# Varying an antibody Fv against UPF0125 protein M622_14205

The target, UPF0125 protein M622_14205 from Pseudomonadota: MAAAIQVEVVYALPQRQEIVTVTLPEGATVRQAVEASGLLQKFPDIELDGANKLGVFAKLSKADTVLRDRDRVEIYRPLIADPKAVRKKRADDGKLMKKGGGPVEESV

The starting antibody Fv: VH: QVQLVQSGAEVKKPGASVKVSCKASGYTFTEYGINWMRQAPGQGLEWMGWIYVYYNLLTYADKFQGRVTFTLDTSISTAYMELSRLRSDDTAVYYCARDGFFLEENQGMDIWGQGTLVTVSS VL: DVVMTQSPLSLPVTLGQPASISCRSSQSLLDEFDITDLHWYLQKPGQSPQLLIYEASNRASGVPDRFSGSGSGTDFTLKISRVEAEDVGVYYCMQSVHHPRTFGQGTKLEIK

Folding the sequences together gives this model.
Amino acid sequence: MAAAIQVEVVYALPQRQEIVTVTLPEGATVRQAVEASGLLQKFPDIELDGANKLGVFAKLSKADTVLRDRDRVEIYRPLIADPKAVRKKRADDGKLMKKGGGPVEESV
Amino acid sequence: QVQLVQSGAEVKKPGASVKVSCKASGYTFTEYGINWMRQAPGQGLEWMGWIYVYYNLLTYADKFQGRVTFTLDTSISTAYMELSRLRSDDTAVYYCARDGFFLEENQGMDIWGQGTLVTVSS
Amino acid sequence: DVVMTQSPLSLPVTLGQPASISCRSSQSLLDEFDITDLHWYLQKPGQSPQLLIYEASNRASGVPDRFSGSGSGTDFTLKISRVEAEDVGVYYCMQSVHHPRTFGQGTKLEIK
Repeated sequence: MAAAIQVEVVYALPQRQEIVTVTLPEGATVRQAVEASGLLQKFPDIELDGANKLGVFAKLSKADTVLRDRDRVEIYRPLIADPKAVRKKRADDGKLMKKGGGPVEESV
Repeated sequence: QVQLVQSGAEVKKPGASVKVSCKASGYTFTEYGINWMRQAPGQGLEWMGWIYVYYNLLTYADKFQGRVTFTLDTSISTAYMELSRLRSDDTAVYYCARDGFFLEENQGMDIWGQGTLVTVSS
Repeated sequence: DVVMTQSPLSLPVTLGQPASISCRSSQSLLDEFDITDLHWYLQKPGQSPQLLIYEASNRASGVPDRFSGSGSGTDFTLKISRVEAEDVGVYYCMQSVHHPRTFGQGTKLEIK
């Protein structure tokens, strides 16, 4: 007897959210929830290993993260501004930008 | 320059609702999240939930699920927290604070509003 | 919920002396990206909390270098190398790895 979990998968678009509830075996991952949701077929521009980051309850997550019952998986559309993505990428790589260095020196 | 300004103190009766506003200035409102906390008199801080403005995605702490609603008016850079079915133990100072989601390496809540005292008494 | 336990809860300190505050979590605060999402705040009397330390060890903008944070996993420390009068207030640790986000119960620092 396989235990099951129920999770939501959300794709937040500028004007609406696409929300799908899926039932998965216990031990299912974020990727498996997204794949089971049908959202990849509905929105073929989603790139799970590329421009679209994933999260659980508004915290960034990897695709192989194991889910709990009642988790909400989120597919994020790419951010527009590149400097923000650069700061996020440095955090993902374990590097930190020093806080006080940038904005003060760039005053007009 | 960067600041969050909250609405003024409120006095409510049990069973009523309260809506606290949190107006942002000095930064691009849609690039950050907004957290909501409260602090009962003489007590510590309690996280109520947050909303990431760019994605209009919100998360409530389970304790408040069903009683709290976060909303936004991005045209005036303002976030709102509404708490319904108030009880006397909801008496607290309510805070908003900004947080980054994809903008900053998880830097904590770097800018806080001044707080809004909500008193619930009969 | 992740329980954040601070010690001590009350910390009287002689002006100019060091202070140390412990924060212990019931679960590891290392996230999936190898970042430790543990933050320290100071709430001065009558004020909103202010960020001191983020990600366990990084000082927020404008925070004096007498403040330092350290620790990993479940065990964290905030140190003040020389306490000044303006350091009076309640110190909170907060984790942002696990849902819901949770605070420690606070440590009240006073000059004795």

At the starting site, heavy CDR-H2 lies against target strand residues Ala12, Gln17, Arg72 and Glu74 and the loop from Tyr76 to Leu79. Light CDR-L1 covers the target loop from Lys59 to Lys62.

Binder residues are marked heavy or light, and all others belong to the target. Numbering is sequential along each chain. Every structure and outcome here is computed, and no binding has been measured.

## Step 1

Does combining heavy p.Thr59Glu with heavy p.Phe101His impair binding?

Result: Yes, predicted binding is severely impaired, so the starting design remains the current lead.

Heavy Thr59 rests on Phe57 and hydrogen-bonds to Arg72, while heavy Phe101 has no stable contact. The variant cannot be placed reliably on the target, so there are no new contacts to show which edit does the damage.

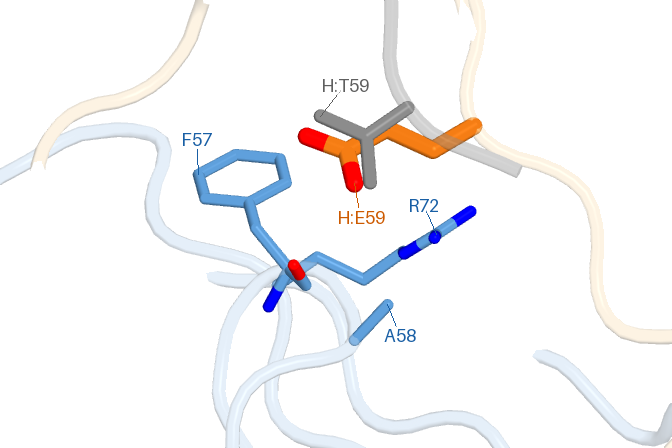
Heavy p.Thr59Glu, with the old side chain gray, the new one orange, and target Phe57, Ala58 and Arg72 blue. Here and below, any dashes link polar atoms that lie close in one sampled model; the description keeps to bonds found in a majority of the models.

## Step 2

Does binding get worse or better with heavy p.Asn56Asp and heavy p.Glu104Asp?

Result: Most likely neither, by the prediction, and the pair is left behind.

Heavy position 56 bonds to Gln17 through its backbone, which aspartate can do as well as asparagine. The pose shifts, and heavy Asp104 grazes Leu60 where the glutamate has no lasting partner.

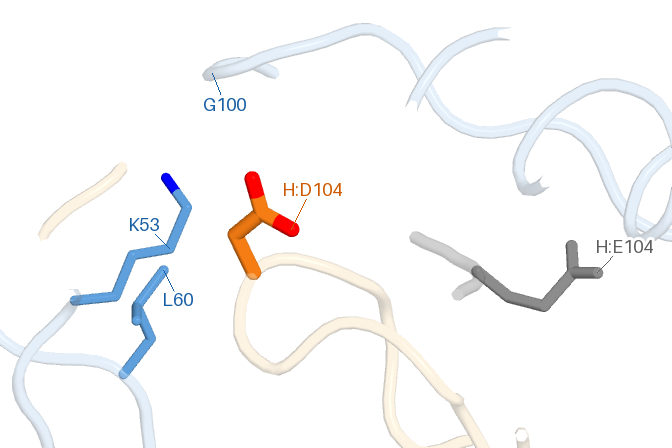
Heavy p.Glu104Asp near target Lys53, Leu60 and Gly100, with the old binder overlaid on the new pose.

## Step 3

Which direction does binding move with light p.Ser96Gly?

Result: Nowhere; predicted binding stays about flat, and the serine stays.

Both residues only brush Lys59 from CDR-L3. Although the pose moves, the hydroxyl appears to contribute little.

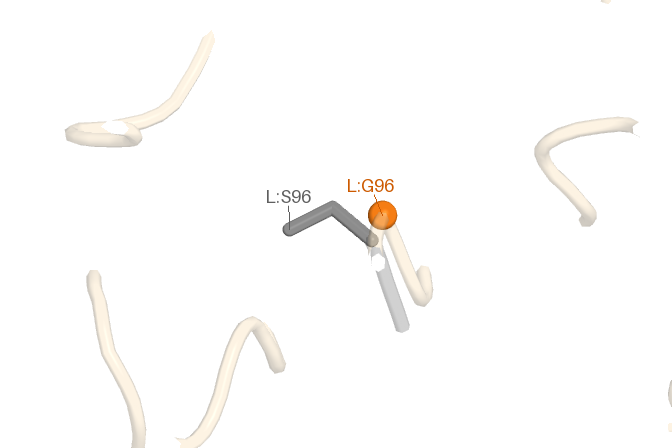
Light p.Ser96Gly, with no target residue close enough to draw.

## Step 4

Does light p.Tyr54Lys reduce affinity for the target?

Result: No, computed affinity is much the same, and the current lead stands.

Light Tyr54, a framework residue, skims Met97 and Lys99. The lysine finds no steady partner in the shifted pose, but there seems to be little to lose.

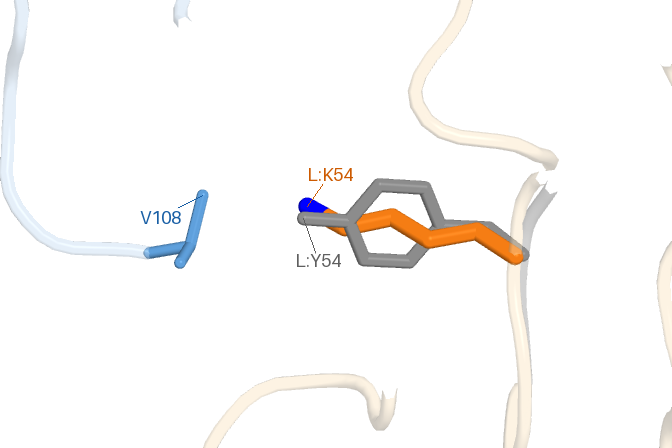
Light p.Tyr54Lys near target Val108, with the old binder overlaid on the new pose.

## Step 5

Do heavy p.Asn106Pro and light p.Glu32Gly impair binding?

Result: No, they improve predicted binding, and both enter the current lead.

Heavy Asn106 has no consistent contact, whereas proline packs against Met97, Lys98 and Lys99, perhaps also stiffening CDR-H3. Light Gly32 gives up the glutamate's packing and side-chain hydrogen bonds at Ser61, Lys62 and Thr65 but keeps the backbone bond to Lys62.

As the pose shifts, heavy Tyr27 and heavy Thr28 reach Asp93, the latter also Lys89, while heavy Tyr54 loses its bond to Pro78. Neither edit can be credited alone.

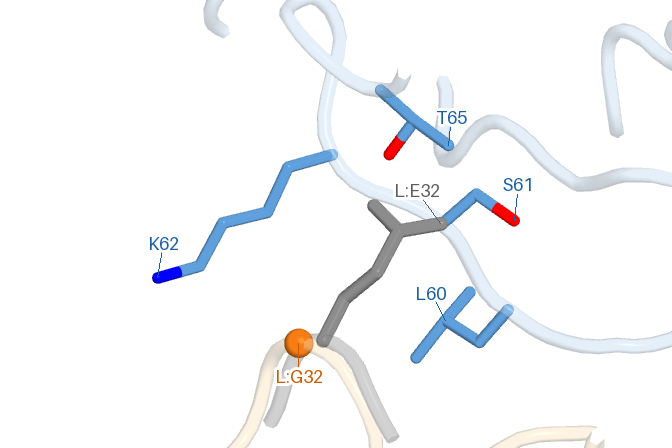
Light p.Glu32Gly beside target Leu60, Ser61, Lys62 and Thr65.

## Step 6

Is binding worse or better with heavy p.Thr59Trp and heavy p.Gln107Met?

Result: Worse, the prediction says, and both are dropped.

The tryptophan packs more widely and bonds to Glu74, but forfeits the threonine's hydrogen bond to Arg72. Methionine cannot replace the glutamine's bond to the Ala58 backbone. The binder also shifts, losing contacts with Asp93 and a salt bridge to Lys95. These polar losses may outweigh the added packing.

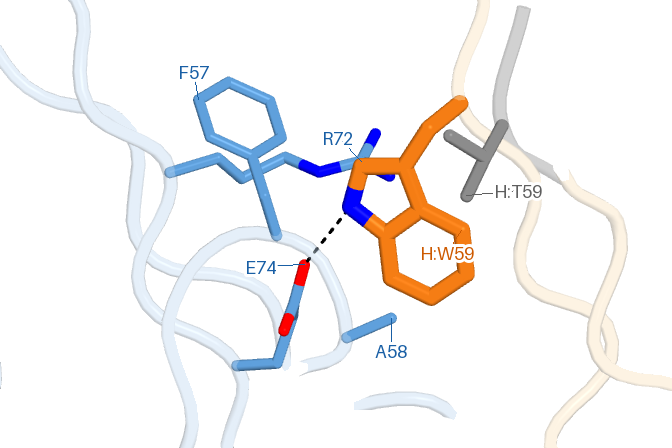
Heavy p.Thr59Trp among target Phe57, Ala58, Arg72 and Glu74.

## Step 7

Which way does binding move with light p.Val97Thr?

Result: Modelled binding stays roughly level, and the valine is retained.

These similarly sized side chains both sit at the fringe of Lys59, so the added hydroxyl apparently has little to do. Elsewhere, heavy Phe102 trades Leu79 for Tyr76.

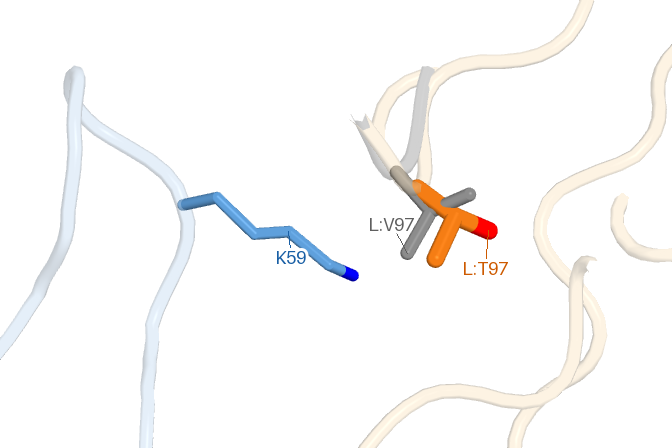
Light p.Val97Thr near target Lys59.

## Step 8

Do heavy p.Leu57Met and heavy p.Phe102Tyr reduce affinity?

Result: No, expected affinity is about unchanged, and neither is adopted.

Methionine, also nonpolar, preserves the leucine's packing on Ala12, Glu74 and Tyr76 and adds Val10. Tyrosine keeps Leu79 and reaches Val86 and Arg90. The contacts do not explain why this wider reach brings no gain.

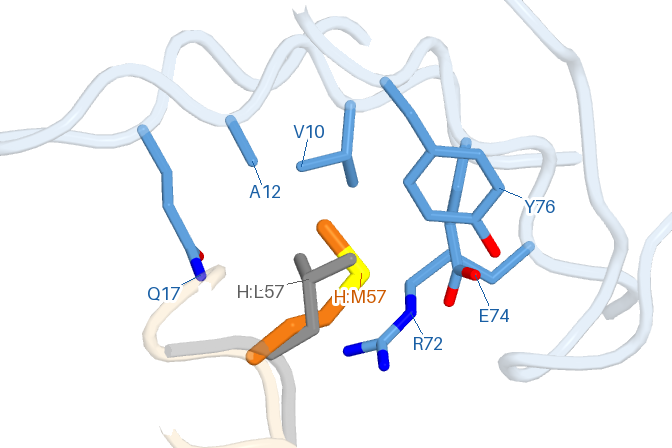
Heavy p.Leu57Met with target Val10, Ala12, Glu74 and Tyr76.

## Step 9

Does heavy p.Tyr55Lys impair binding?

Result: Yes, predicted binding suffers greatly, and the current lead keeps its tyrosine.

Heavy Tyr55 lies against Ala12, Tyr76 and Arg77 and hydrogen-bonds to the Arg77 backbone. With lysine, no dependable pose emerges. Losing the ring and bringing a positive charge near an arginine are both plausible causes.

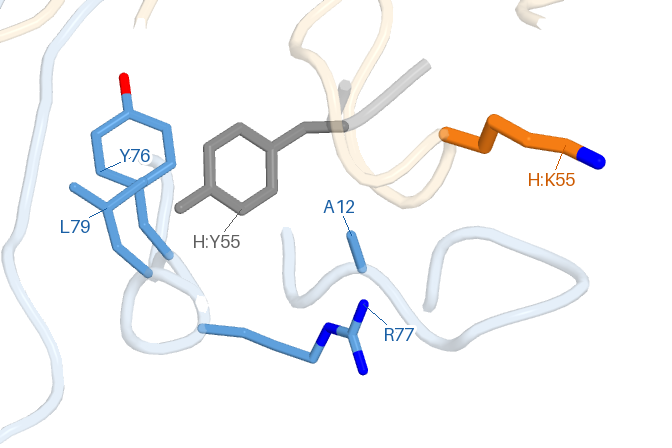
Heavy p.Tyr55Lys beside target Ala12, Tyr76, Arg77 and Leu79.

## Step 10

Does binding get worse or better with heavy p.Tyr54Lys and heavy p.Thr59Ile?

Result: Far worse, as modelled, and neither is kept.

Heavy Tyr54 packs against Leu79 and bonds through its backbone to Arg77, whereas lysine scarcely reaches either. Isoleucine contacts Phe57 and Ala58 but has no hydroxyl for Arg72. The shifted pose gains some CDR-H3 packing and loses CDR-H1 contacts with Lys89 and Asp93. Either edit, or both, could be responsible.

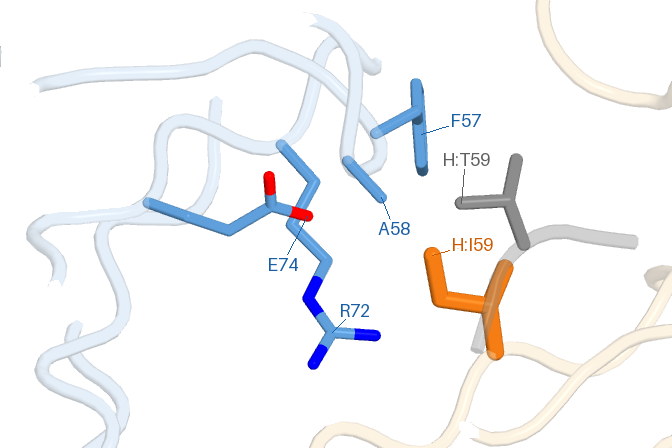
Heavy p.Thr59Ile among target Phe57, Ala58, Arg72 and Glu74.

## Step 11

Which direction does binding move with heavy p.Tyr32Trp and heavy p.Leu58Pro?

Result: Upward in the prediction, and both join the current lead.

Heavy Tyr32 in CDR-H1 bonds to Asp93 and packs against it and Lys95, yet tryptophan merely grazes Asp93. Heavy Pro58 retains the backbone bond to Arg72. Next door, heavy Leu57 exchanges Ala12 and Tyr76 for Val10 and Arg72. Proline may steady CDR-H2, but the contacts offer no clear explanation and the edits are not tested apart.

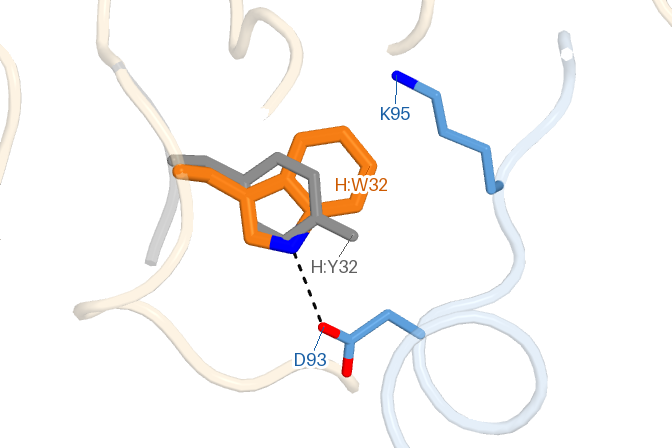
Heavy p.Tyr32Trp near target Asp93 and Lys95.

## Step 12

Does heavy p.Leu57Glu reduce affinity?

Result: Yes, it reduces computed affinity, and the leucine remains.

Heavy Leu57 lies on Val10, Arg72 and Glu74. Glutamate keeps Val10 but puts its negative charge close to Glu74, which probably repels it. The pose shifts, and heavy Asn56 loses its backbone bond to Gln17.

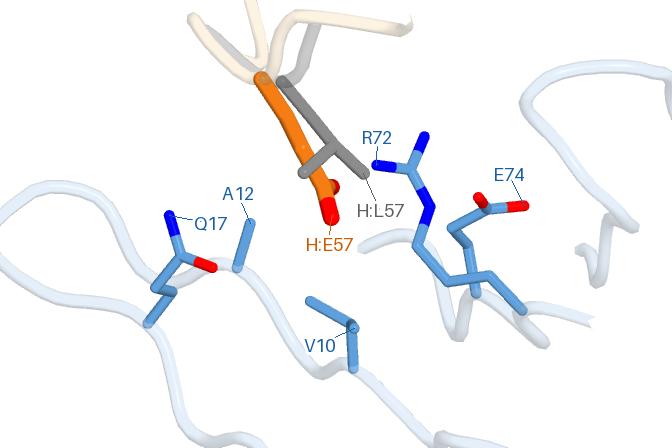
Heavy p.Leu57Glu with target Val10, Gln17, Arg72 and Glu74.

## Step 13

Does heavy p.Tyr52Leu impair binding?

Result: No, it improves modelled binding and becomes part of the current lead.

Heavy Tyr52 in CDR-H2 makes no sustained contact, while the smaller leucine settles against Ala58 and Tyr76, suggesting a better nonpolar fit. In the adjusted pose, light Ser61 gains a backbone-to-backbone hydrogen bond with target Lys99, and heavy Leu57 leaves Val10.

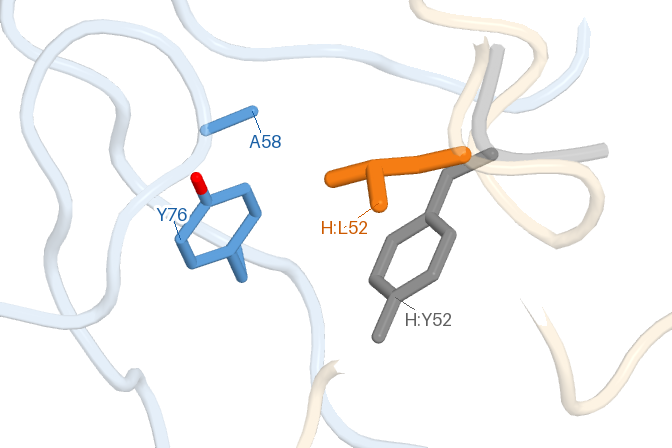
Heavy p.Tyr52Leu beside target Ala58 and Tyr76.

## Step 14

Is binding worse or better with heavy p.Leu52Val and heavy p.Gly108Ala?

Result: Worse, by the computation, so the current lead holds.

Valine seems too short, losing Tyr76 and hardly reaching Ala58. In CDR-H3, alanine packs against Met97 but lacks the glycine's backbone bond to Lys99. The shift also breaks the bond from light Ser61 to Lys99, and new contacts with Asp93 and Lys95 apparently fail to compensate. Each edit's share is unknown.

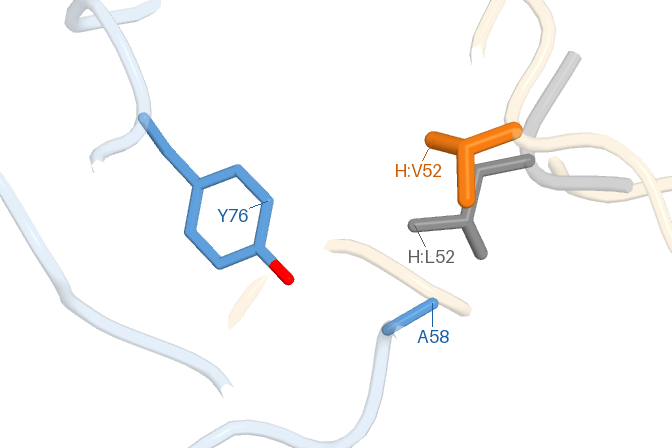
Heavy p.Leu52Val beside target Ala58 and Tyr76.

## Step 15

Which way does binding move with light p.Gly32Ile and light p.Asp37Trp?

Result: Downward, as predicted, and both are set aside.

Isoleucine packs against target Ser61 and Lys62 but loses the glycine's backbone bond. Tryptophan replaces a salt bridge to Lys59 with packing alone. The pose shifts, and light Ser61 again parts from Lys99. Bulk seems a poor substitute for polar pairing along this loop.

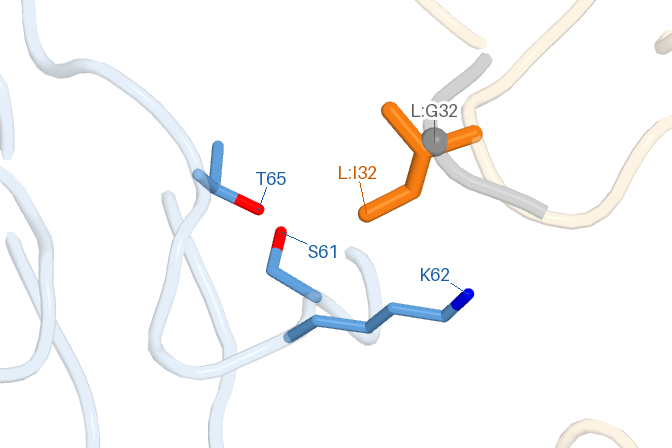
Light p.Gly32Ile beside target Ser61, Lys62 and Thr65.

## Step 16

Do heavy p.Leu57Lys and light p.Asp37Arg reduce affinity?

Result: Yes, predicted affinity falls sharply, and neither is carried forward.

Heavy Leu57 rests on Glu74, and light Asp37 pairs with Lys59. The variant has no trustworthy pose to inspect. Lysine might seem suited to Glu74, but arginine would probably repel Lys59, and the two effects cannot be separated.

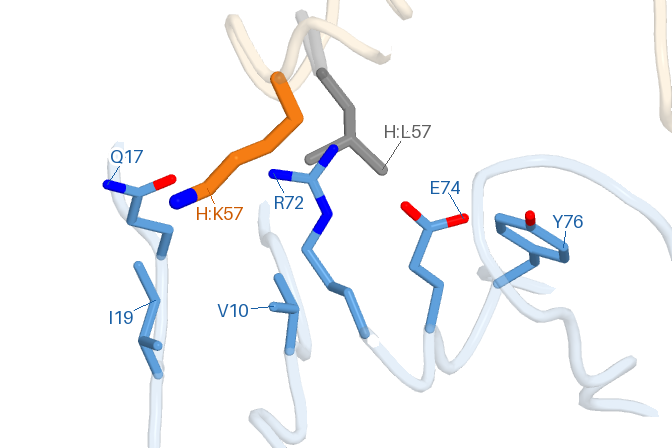
Heavy p.Leu57Lys with target Val10, Arg72, Glu74 and Tyr76.

## What the predictions favor

The best design overall comes from step 13: VH: QVQLVQSGAEVKKPGASVKVSCKASGYTFTEWGINWMRQAPGQGLEWMGWILVYYNLPTYADKFQGRVTFTLDTSISTAYMELSRLRSDDTAVYYCARDGFFLEEPQGMDIWGQGTLVTVSS VL: DVVMTQSPLSLPVTLGQPASISCRSSQSLLDGFDITDLHWYLQKPGQSPQLLIYEASNRASGVPDRFSGSGSGTDFTLKISRVEAEDVGVYYCMQSVHHPRTFGQGTKLEIK

It carries heavy p.Tyr32Trp, p.Tyr52Leu, p.Leu58Pro and p.Asn106Pro, together with light p.Glu32Gly. It ranks far above the start, with a confidently predicted interface.

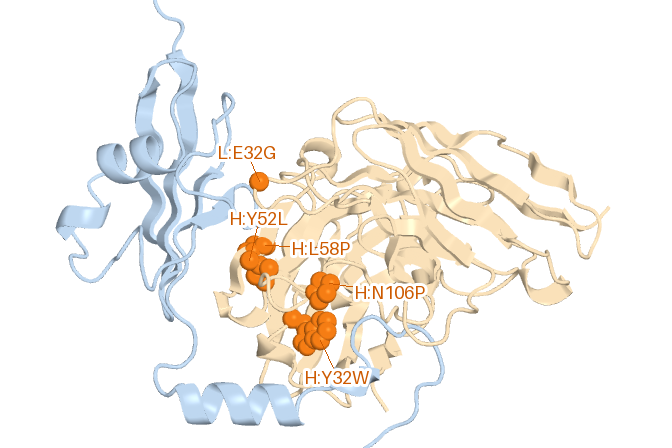
The whole final complex, with the target pale blue, the binder pale orange, and side chains that differ from the start as orange spheres.

The predictions favor an aromatic and nonpolar core in CDR-H2. Heavy Tyr55, and probably heavy Tyr54, suit the loop from Tyr76 to Leu79, while heavy position 52 does best with leucine against Ala58 and Tyr76. Heavy position 57 prefers an uncharged leucine or methionine beside Glu74. Heavy Thr59 offers a small hydroxyl-bearing side chain for Phen57 and Arg72; every replacement fares worse, though always alongside another edit.

Around this core, the modelled interface engages the target's lysines. Light Asp31 and light Asp37 pair with Lys59, and heavy Glu31 with Lys89. Backbone bonds link light Gly32 to Lys62, and heavy Pro106, heavy Gly108 and light Ser61 to Lys99.

The predictions argue against lysine in place of heavy Tyr54 or heavy Tyr55, like charges beside Glu74 or Lys59, and, more tentatively, enlarging those two glycines. Extra packing is disfavored in several variants where it comes at the cost of the bonds to Arg72, Lys59 or Lys99.